# Tuning a minibinder against a PilZ domain-containing protein

The target is a PilZ domain-containing protein from Planococcaceae, possibly just one domain of it.

Target sequence: MFYKRLESFRYTFGTPPEITMKIKNASGDIIIYSLLLDISPKGAKVFTEKEIEMVDEFVRLKFILNHEIIIADAKIAWKNQYEEGWLYGVDFERNPIKEMLISNEIRELKEIEMH

The binder is a helical miniprotein of 65 residues.

Starting sequence: MSEEERVQRLLAEYREAVAQIREQAKARGRSEEETEEMIREARRIFKEYLGPGGDYDPEELLAQQ

A model of the two together, with the target as the first chain:
């Protein structure tokens, strides 16, 4: 039996929500806004119009998928220039509570789509 | 932190996670089937954190206490 179904709690948004990201740049801690393109319990892909200038690779994301406000600490795993902006892949810090929260919210979103 | 302390912390967090899932299921009127699926996912996640490759099952470890 394949693991793909159990490992692919990745949810791709039809209309990506705007979320906030807290980062550290040369001027201190700043908040930027990005579009959440997809998410799983392990990470996310976001889009920004401008390249993010950071002194390190750490970012704190804050978002709502359905009901719960989720604050997730993450590391930038990759970035790619994408026409008029930038795509970033982020890996969430290992935290079983955050993984559970994200998994539960994704399940609820999928349930809503089925109704 | 010792390995035993790490395991006990994870088991305590797992207990709280399951209790929270059941409490929210009651508050939101979730079916028993959906609730059990959420608990199975929590169990799967905590298996990964308890040991490499998911070898340590939180339900089995709790039953030993």
């Amino acid at each position: 039996m394949f693991y793909k179904r159990l490992e692919s709690f990745r949810y791709t948004f039809g209309t990506p929500p705007e979320i906030t990201m807290k980062i550290k740049n040369a001027s201190g801690d700043i908040i930027i806004y990005s579009l959440l393109l997809d998410i799983s319990p392990k990470g996310a892909k976001v889009f920004t119009e401008k390249e993010i200038e950071m002194v390190d690779e750490f970012v704190r994301l804050k978002f709502i998928l359905n009901h719960e406000i989720i604050i997730a600490d993450a590391k930038i795993a990759w970035k790619n220039q994408y026409e008029e902006g930038w795509l970033y892949g982020v890996d969430f810090e290992r935290n079983p509570i955050k993984e559970m929260l994200i998994s539960n919210e994704i399940r609820e979103l999928k349930e809503i789509e089925m109704h | 932190m010792s390995e035993e302390e790490r395991v006990q912390r994870l088991l305590a967090e797992y207990r709280e996670a399951v209790a929270q899932i059941r409490e929210q299921a009651k508050a939101r009127g979730r079916s028993e089937e959906e609730t059990e699926e959420m608990i199975r996912e929590a169990r799967r996640i905590f298996k990964e954190y308890l040991g490499p490759g998911g070898d340590y099952d939180p339900e089995e470890l709790l039953a030993q206490q």

The site centers on a target helix with nonpolar Pro96, Ile97, Met100 and Leu101 toward one end and charged Glu105, Arg107 and Glu108 further along. A neighboring target loop carries His67 and Glu68.

All structures and outcomes here come from computation rather than experiment. Each step mutates the binder and is compared with the best design so far, and its mutations carry forward only if it ranks better.

## Step 1

Problem: The starting design has no reliable placement on the target, so its contacts are unknown. What follows from changing isoleucine 45 to lysine and tyrosine 49 to glutamate, both in helix 2?

Solution: The variant ranks worse and also lacks a reliable placement. Trading two largely nonpolar side chains for charges may remove useful packing surface, but neither mutation is tested alone.

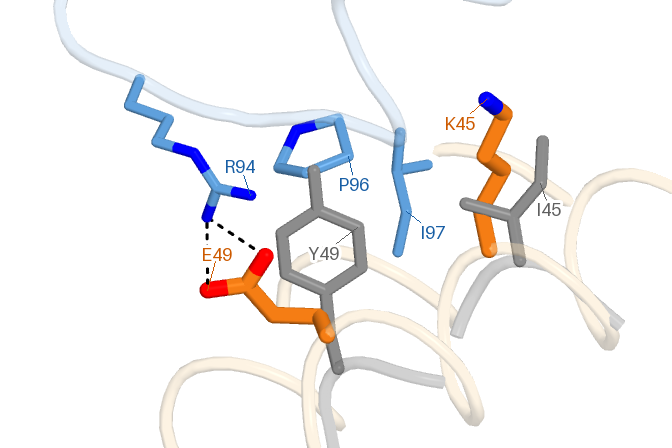
Isoleucine 45 to lysine and tyrosine 49 to glutamate, overlaid near target Arg94, Pro96 and Ile97, with old side chains gray, new ones orange and target residues blue. Throughout, dashed lines are the polar contacts of just the one model drawn; the discussion ignores those that don't recur across predictions.

## Step 2

Problem: Binder Arg30, with no known partner, lies in the loop between helices 1 and 2. How does arginine 30 to proline fare?

Solution: It is predicted to be tolerated, and the starting design stays. Loops often accommodate proline, though the binder's position remains too uncertain for contacts to explain the result.

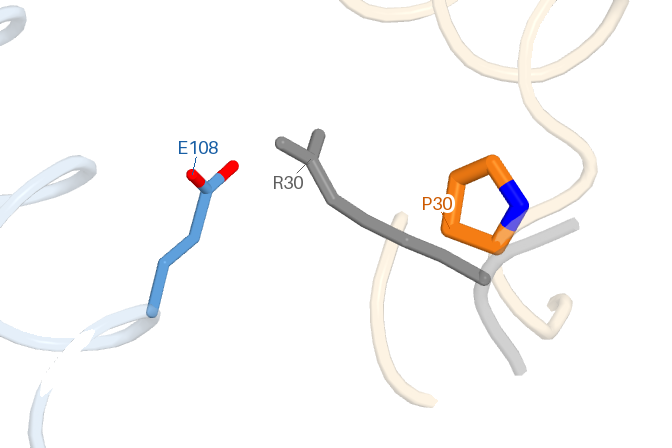
Arginine 30 to proline near target Glu108.

## Step 3

Problem: What happens on changing isoleucine 45 to tryptophan, at a helix 2 position whose contacts are unresolved?

Solution: This is a predicted loss, again without a trustworthy pose. The bulky indole ring may be hard to fit here.

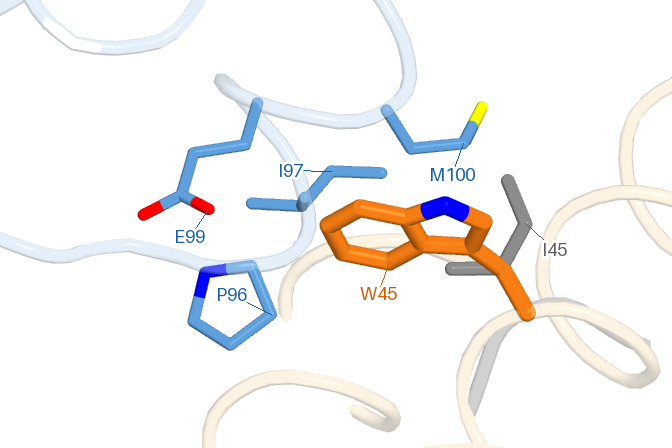
Isoleucine 45 to tryptophan, overlaid near target Pro96, Glu99 and Met100.

## Step 4

Problem: Neither binder Glu13 in helix 1 nor Met38 in helix 2 has an established partner. What comes of changing glutamate 13 to arginine and methionine 38 to glutamine?

Solution: The variant is less likely to bind, by the model. No dependable contacts show whether the charge reversal, the added polarity or both are responsible.

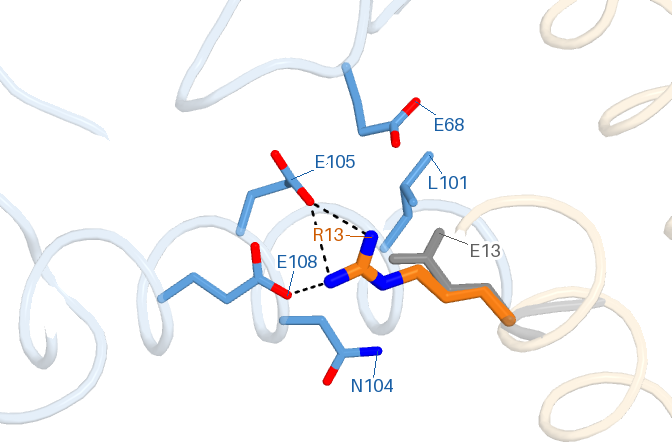
Glutamate 13 to arginine, overlaid near target Glu68, Glu105 and Glu108.

## Step 5

Problem: Binder Gln24 sits in helix 1, its contacts likewise unknown. What is the effect of glutamine 24 to arginine?

Solution: The mutation is predicted to be advantageous and is kept. The binder now takes a definite pose, with Arg24 lying against target Glu68 and forming salt bridges to Glu68, Glu105 and Glu108. A positive charge probably anchors it at this acidic cluster.

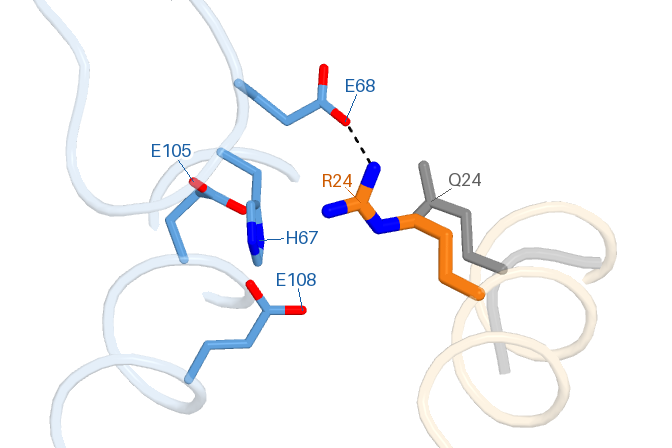
Glutamine 24 to arginine near target Glu68, Glu105 and Glu108.

## Step 6

Problem: In helix 2, binder Phe46 rests on target Pro96. How does phenylalanine 46 to leucine compare?

Solution: It ranks far worse, and the pose becomes uncertain. Aromatic faces stack well against proline rings, an interaction that leucine presumably cannot replace despite being nonpolar.

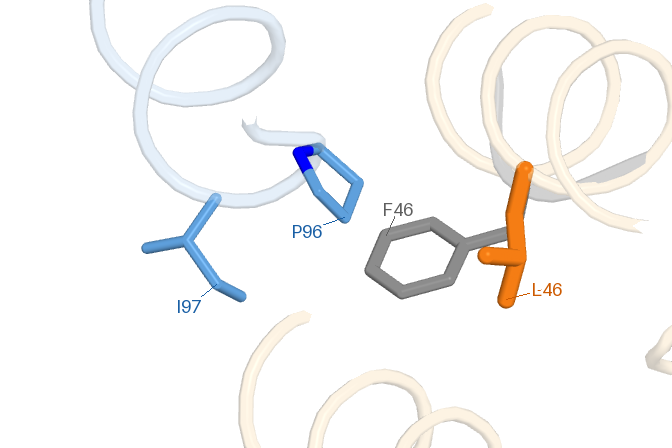
Phenylalanine 46 to leucine, overlaid near target Pro96 and Ile97.

## Step 7

Problem: In helix 2, binder Glu41 grazes target Ser103 and Arg107. Binder Tyr49 lies against target Arg94, Asn95 and Pro96, hydrogen bonding to Glu99 and the Asn95 backbone. What do glutamate 41 to arginine and tyrosine 49 to phenylalanine do together?

Solution: They are predicted to be very damaging, leaving no clear placement. Phenylalanine lacks the hydrogen-bonding hydroxyl, and the new arginine may repel target Arg107. Either could account for the loss.

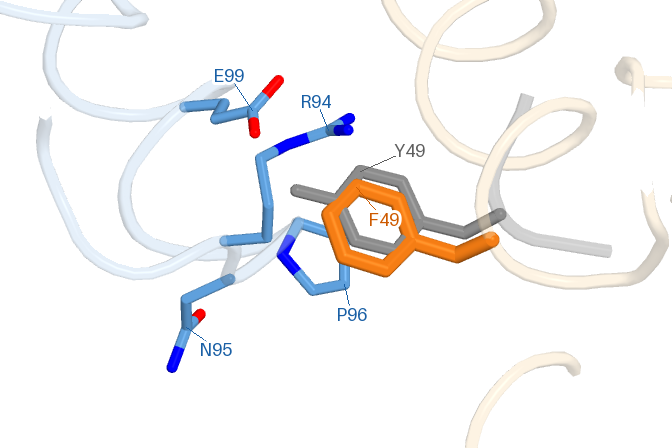
Tyrosine 49 to phenylalanine near target Arg94, Asn95, Pro96 and Glu99.

## Step 8

Problem: Binder Ala17 in helix 1 touches target Met100, while binder Met38 in helix 2 meets target Asn104 and Arg107. What about alanine 17 to glutamate with methionine 38 to glutamate?

Solution: A large predicted loss follows, and the model no longer settles on a pose. A charge beside target Met100 may be costly to bury, and extra acid may suit this glutamate-rich site poorly. The two mutations' shares are unknown.

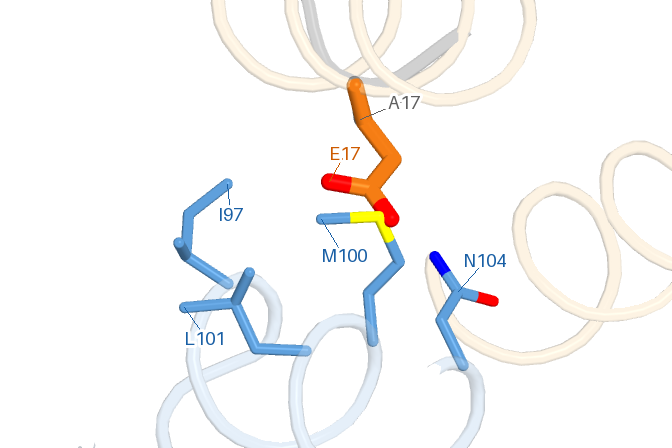
Alanine 17 to glutamate, overlaid near target Ile97, Met100 and Leu101.

## Step 9

Problem: In helix 1, binder Leu10 just reaches target Pro96, and binder Gln20 brushes target Met100 and Leu101. What results from leucine 10 to asparagine and glutamine 20 to isoleucine?

Solution: The pair ranks better, and both carry forward. Binder Ile20 packs against target Met100, which binder Ala17 no longer touches, while Asn10 has no lasting contact. Binder Arg28 gains a salt bridge to target Glu105. Nonpolar packing by Ile20 is a plausible cause, though this step does not isolate it.

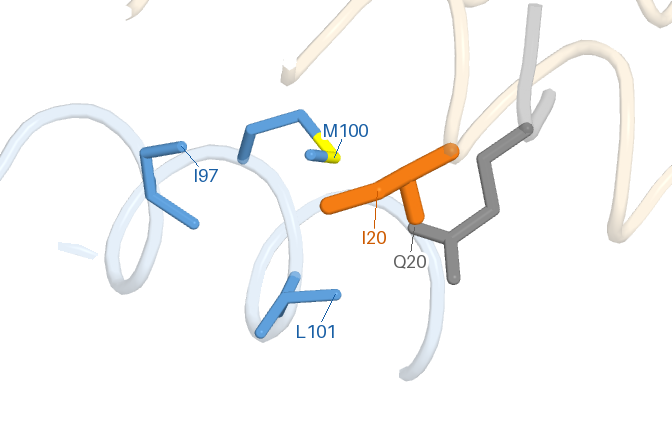
Glutamine 20 to isoleucine near target Ile97, Met100 and Leu101.

## Step 10

Problem: Binder Arg24 now forms a salt bridge with target Glu68, while Ala27, a turn further along helix 1, has no steady partner. How do arginine 24 to glutamine and alanine 27 to arginine fare?

Solution: Together they bring a predicted gain and give the best design so far. Binder Arg27 takes over the bridge to target Glu68, and Gln24 rests against that same residue. Binder Met38 adds packing with target Glu108, while binder Tyr49 loses its packing with target Asn95. The positive charge may simply be better placed at position 27.

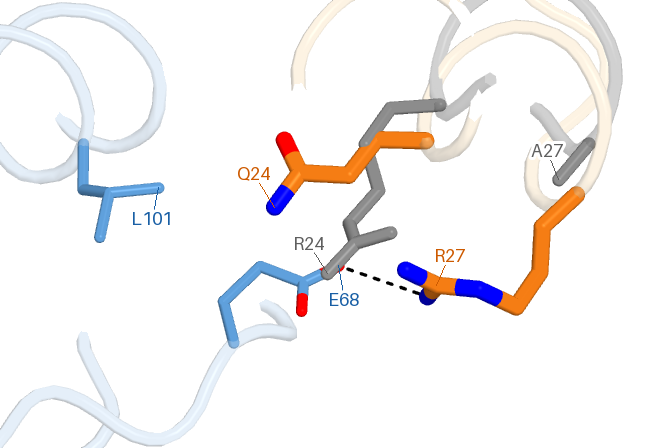
Arginine 24 to glutamine and alanine 27 to arginine near target Glu68 and Leu101.

## Step 11

Problem: In the binder's loop, Arg30 now makes a salt bridge to target Glu108. What does arginine 30 to tyrosine do?

Solution: The design is far less likely to bind, by the model, and its placement turns doubtful. Losing the charge pair is a likely reason. Proline's harmlessness in step 2 may reflect a design with no settled bridge to lose.

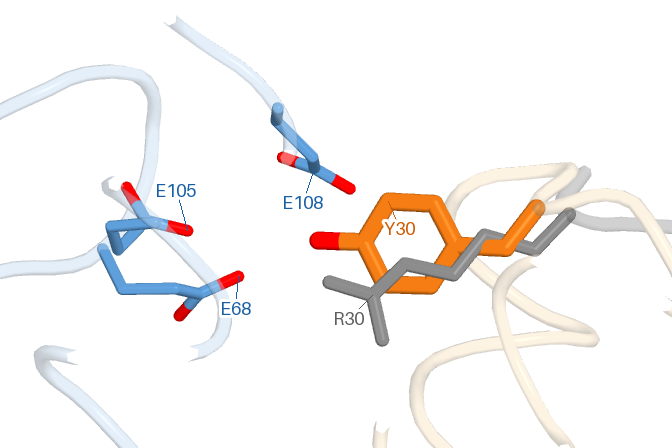
Arginine 30 to tyrosine, overlaid near target Glu68, Glu105 and Glu108.

## Step 12

Problem: Binder Asn10 in helix 1 makes no consistent target contact. What follows from asparagine 10 to leucine?

Solution: This reversal is predicted to be helpful and is retained. Leu10 only skims target Pro96, so contacts explain little, but leucine's stronger preference for helices may steady the binder. The result also suggests that Ile20 supplies the gain in step 9.

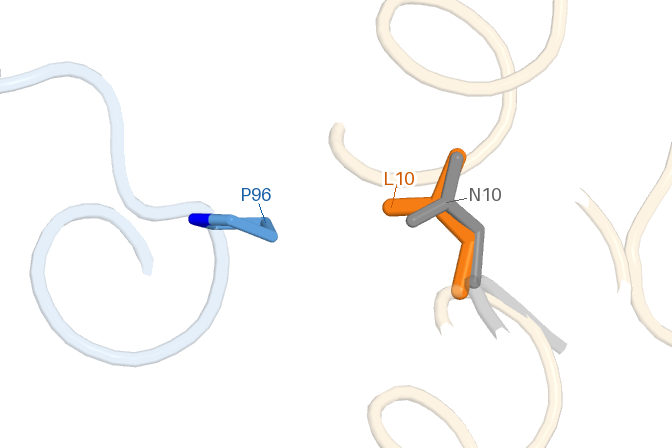
Asparagine 10 to leucine near target Pro96.

## Step 13

Problem: Binder Arg28 in helix 1 packs and hydrogen bonds with target His67 and forms salt bridges to Glu68, Glu105 and Glu108. Binder Ile45 in helix 2 sits against target Pro96, Glu99 and Met100. What is the effect of arginine 28 to lysine with isoleucine 45 to glutamate?

Solution: The combination is predicted to be very harmful and cannot be placed with confidence. Lysine keeps the charge but may not reach as many partners, while glutamate would face nonpolar residues and a like charge. Neither can be blamed alone.

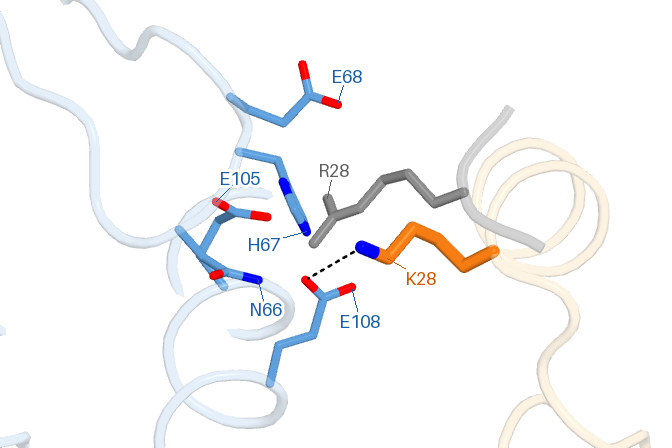
Arginine 28 to lysine near target His67, Glu68, Glu105 and Glu108.

## Step 14

Problem: Binder Ile45 and Phe46 both touch target Pro96, and Ile45 also meets target Glu99 and Met100. How does helix 2 take isoleucine 45 to leucine and phenylalanine 46 to arginine?

Solution: The variant ranks far worse, with no dependable pose. Replacing the ring with a charge could be enough, given step 6, so the effect of Leu45 stays unknown.

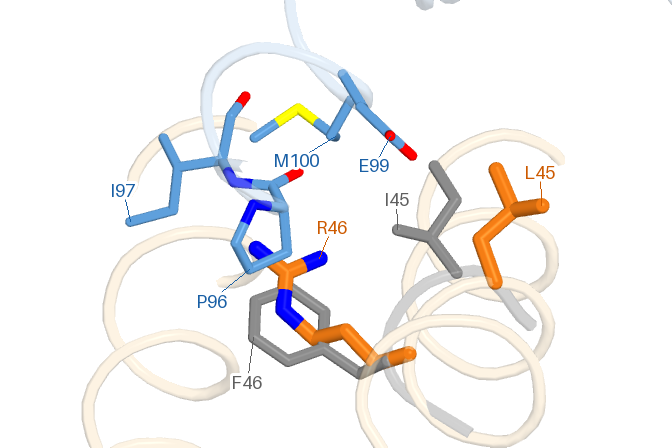
Isoleucine 45 to leucine and phenylalanine 46 to arginine, overlaid near target Pro96, Ile97 and Met100.

## Step 15

Problem: With binder Phe46 against target Pro96, what comes of phenylalanine 46 to valine?

Solution: The predicted loss is large. The pose shifts, bringing binder Val46 and Ala17 against target Ile97. Binder Glu16, Ile20 and Arg28 lose their packing with target Ile97, Met100 and His67, respectively. The ring seems to help align even distant parts of the interface.

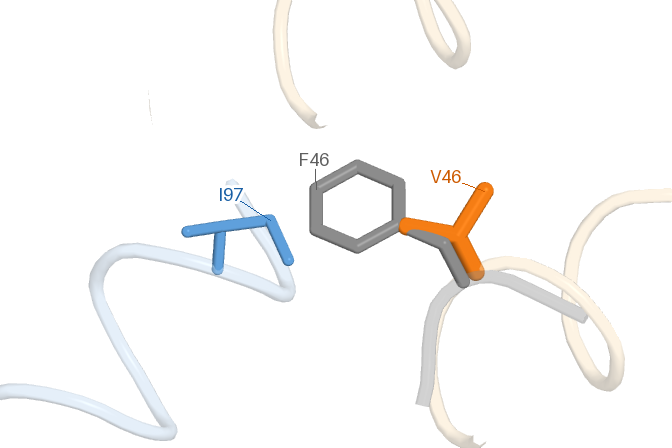
Phenylalanine 46 to valine, overlaid near target Ile97.

## Step 16

Problem: At the same contact with target Pro96, how does phenylalanine 46 to methionine compare?

Solution: It is predicted to be severely damaging. The binder adopts a different pose, with Met46 against target Ile97. A long, flexible nonpolar chain apparently cannot stand in for a flat ring.

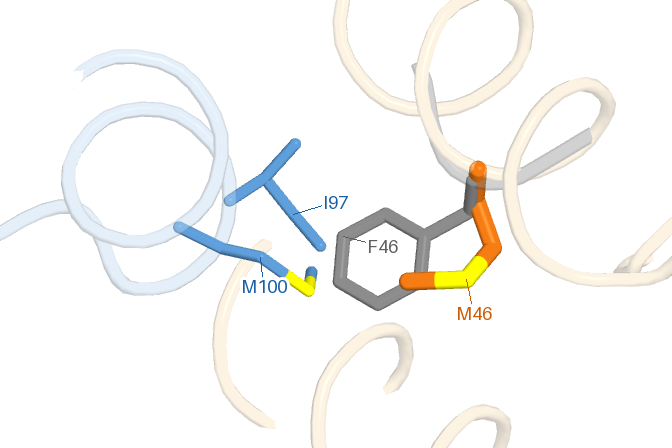
Phenylalanine 46 to methionine, overlaid near target Ile97 and Met100.

## Step 17

Problem: In helix 1, binder Glu16 leans on target Ile97, and binder Arg28 engages target His67, Glu68, Glu105 and Glu108. What happens with glutamate 16 to glutamine and arginine 28 to glycine?

Solution: By the model, binding becomes much less likely. Gln16 keeps only faint contact with target Ile97, and Gly28 has no stable partner. Losing the arginine's network probably dominates, and glycine may loosen the helix, though the mutations are not separated.

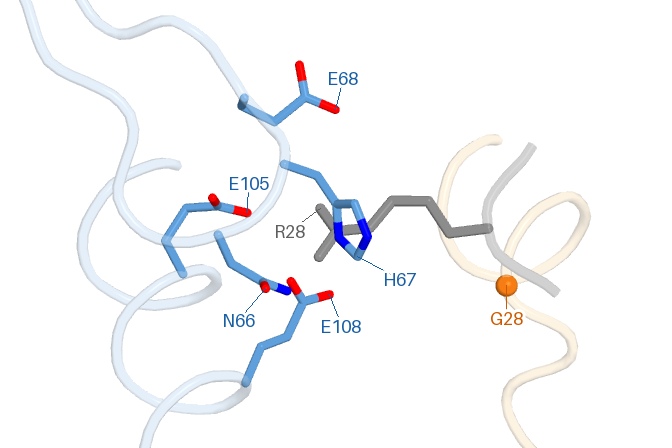
Arginine 28 to glycine near target His67, Glu68, Glu105 and Glu108.

## Step 18

Problem: Binder Tyr49 in helix 2 lies against target Arg94 and Pro96 and hydrogen bonds to Glu99 and the Asn95 backbone. What does tyrosine 49 to histidine do?

Solution: It is predicted to be harmless but no improvement, so tyrosine stays. His49 keeps the packing and the bond to target Glu99, and bonds to Arg94 in place of Asn95. A ring that can hydrogen bond appears sufficient, which is consistent with step 7.

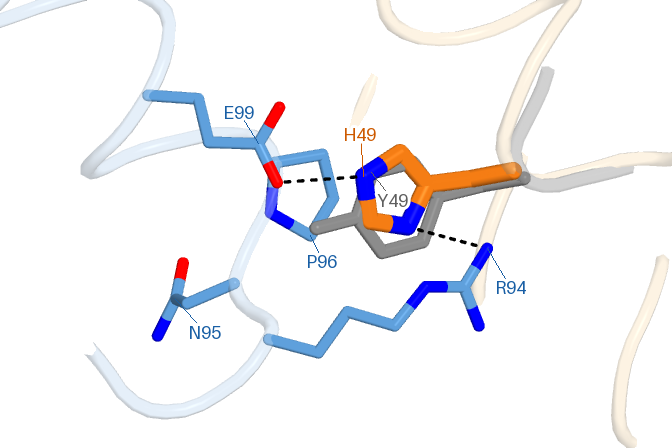
Tyrosine 49 to histidine near target Arg94, Asn95, Pro96 and Glu99.

## What this target wants from a binder

The best design overall comes from step 12. It ranks far better than the start and has a confidently predicted interface, yet differs only by glutamine 20 to isoleucine and alanine 27 to arginine.

Final sequence: MSEEERVQRLLAEYREAVAIIREQAKRRGRSEEETEEMIREARRIFKEYLGPGGDYDPEELLAQQ

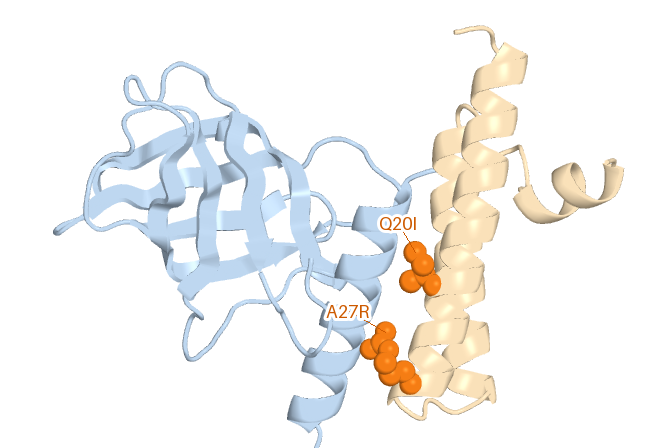
The final complex, with the target pale blue, the binder pale orange and its changed side chains, Ile20 and Arg27, as orange spheres.

The predictions favor arginines facing the target's acidic cluster. Binder Arg27 pairs with target Glu68, binder Arg30 with target Glu108, and binder Arg28 with both of these and Glu105. Arginine at position 24 also helps, though placing it at 27 instead ranks better.

Over the target's nonpolar patch, they favor binder Ile20 and Ile21 against target Met100, binder Ile45 across target Pro96 and Met100, and the ring of binder Phe46 on Pro96. Beside the patch, binder position 49 suits tyrosine or histidine, either of which can hydrogen bond to target Glu99. Further along, binder Met38 covers target Asn104, Arg107 and Glu108.

The predictions argue most clearly against leucine, valine or methionine at binder position 46, tyrosine at 30 and, in the starting design, tryptophan at 45. With less certainty, because those mutations come in pairs, they also disfavor replacing Arg28 or Met38, adding charge at 17 or 45, putting arginine at 41, and removing the hydrogen-bonding group at 49.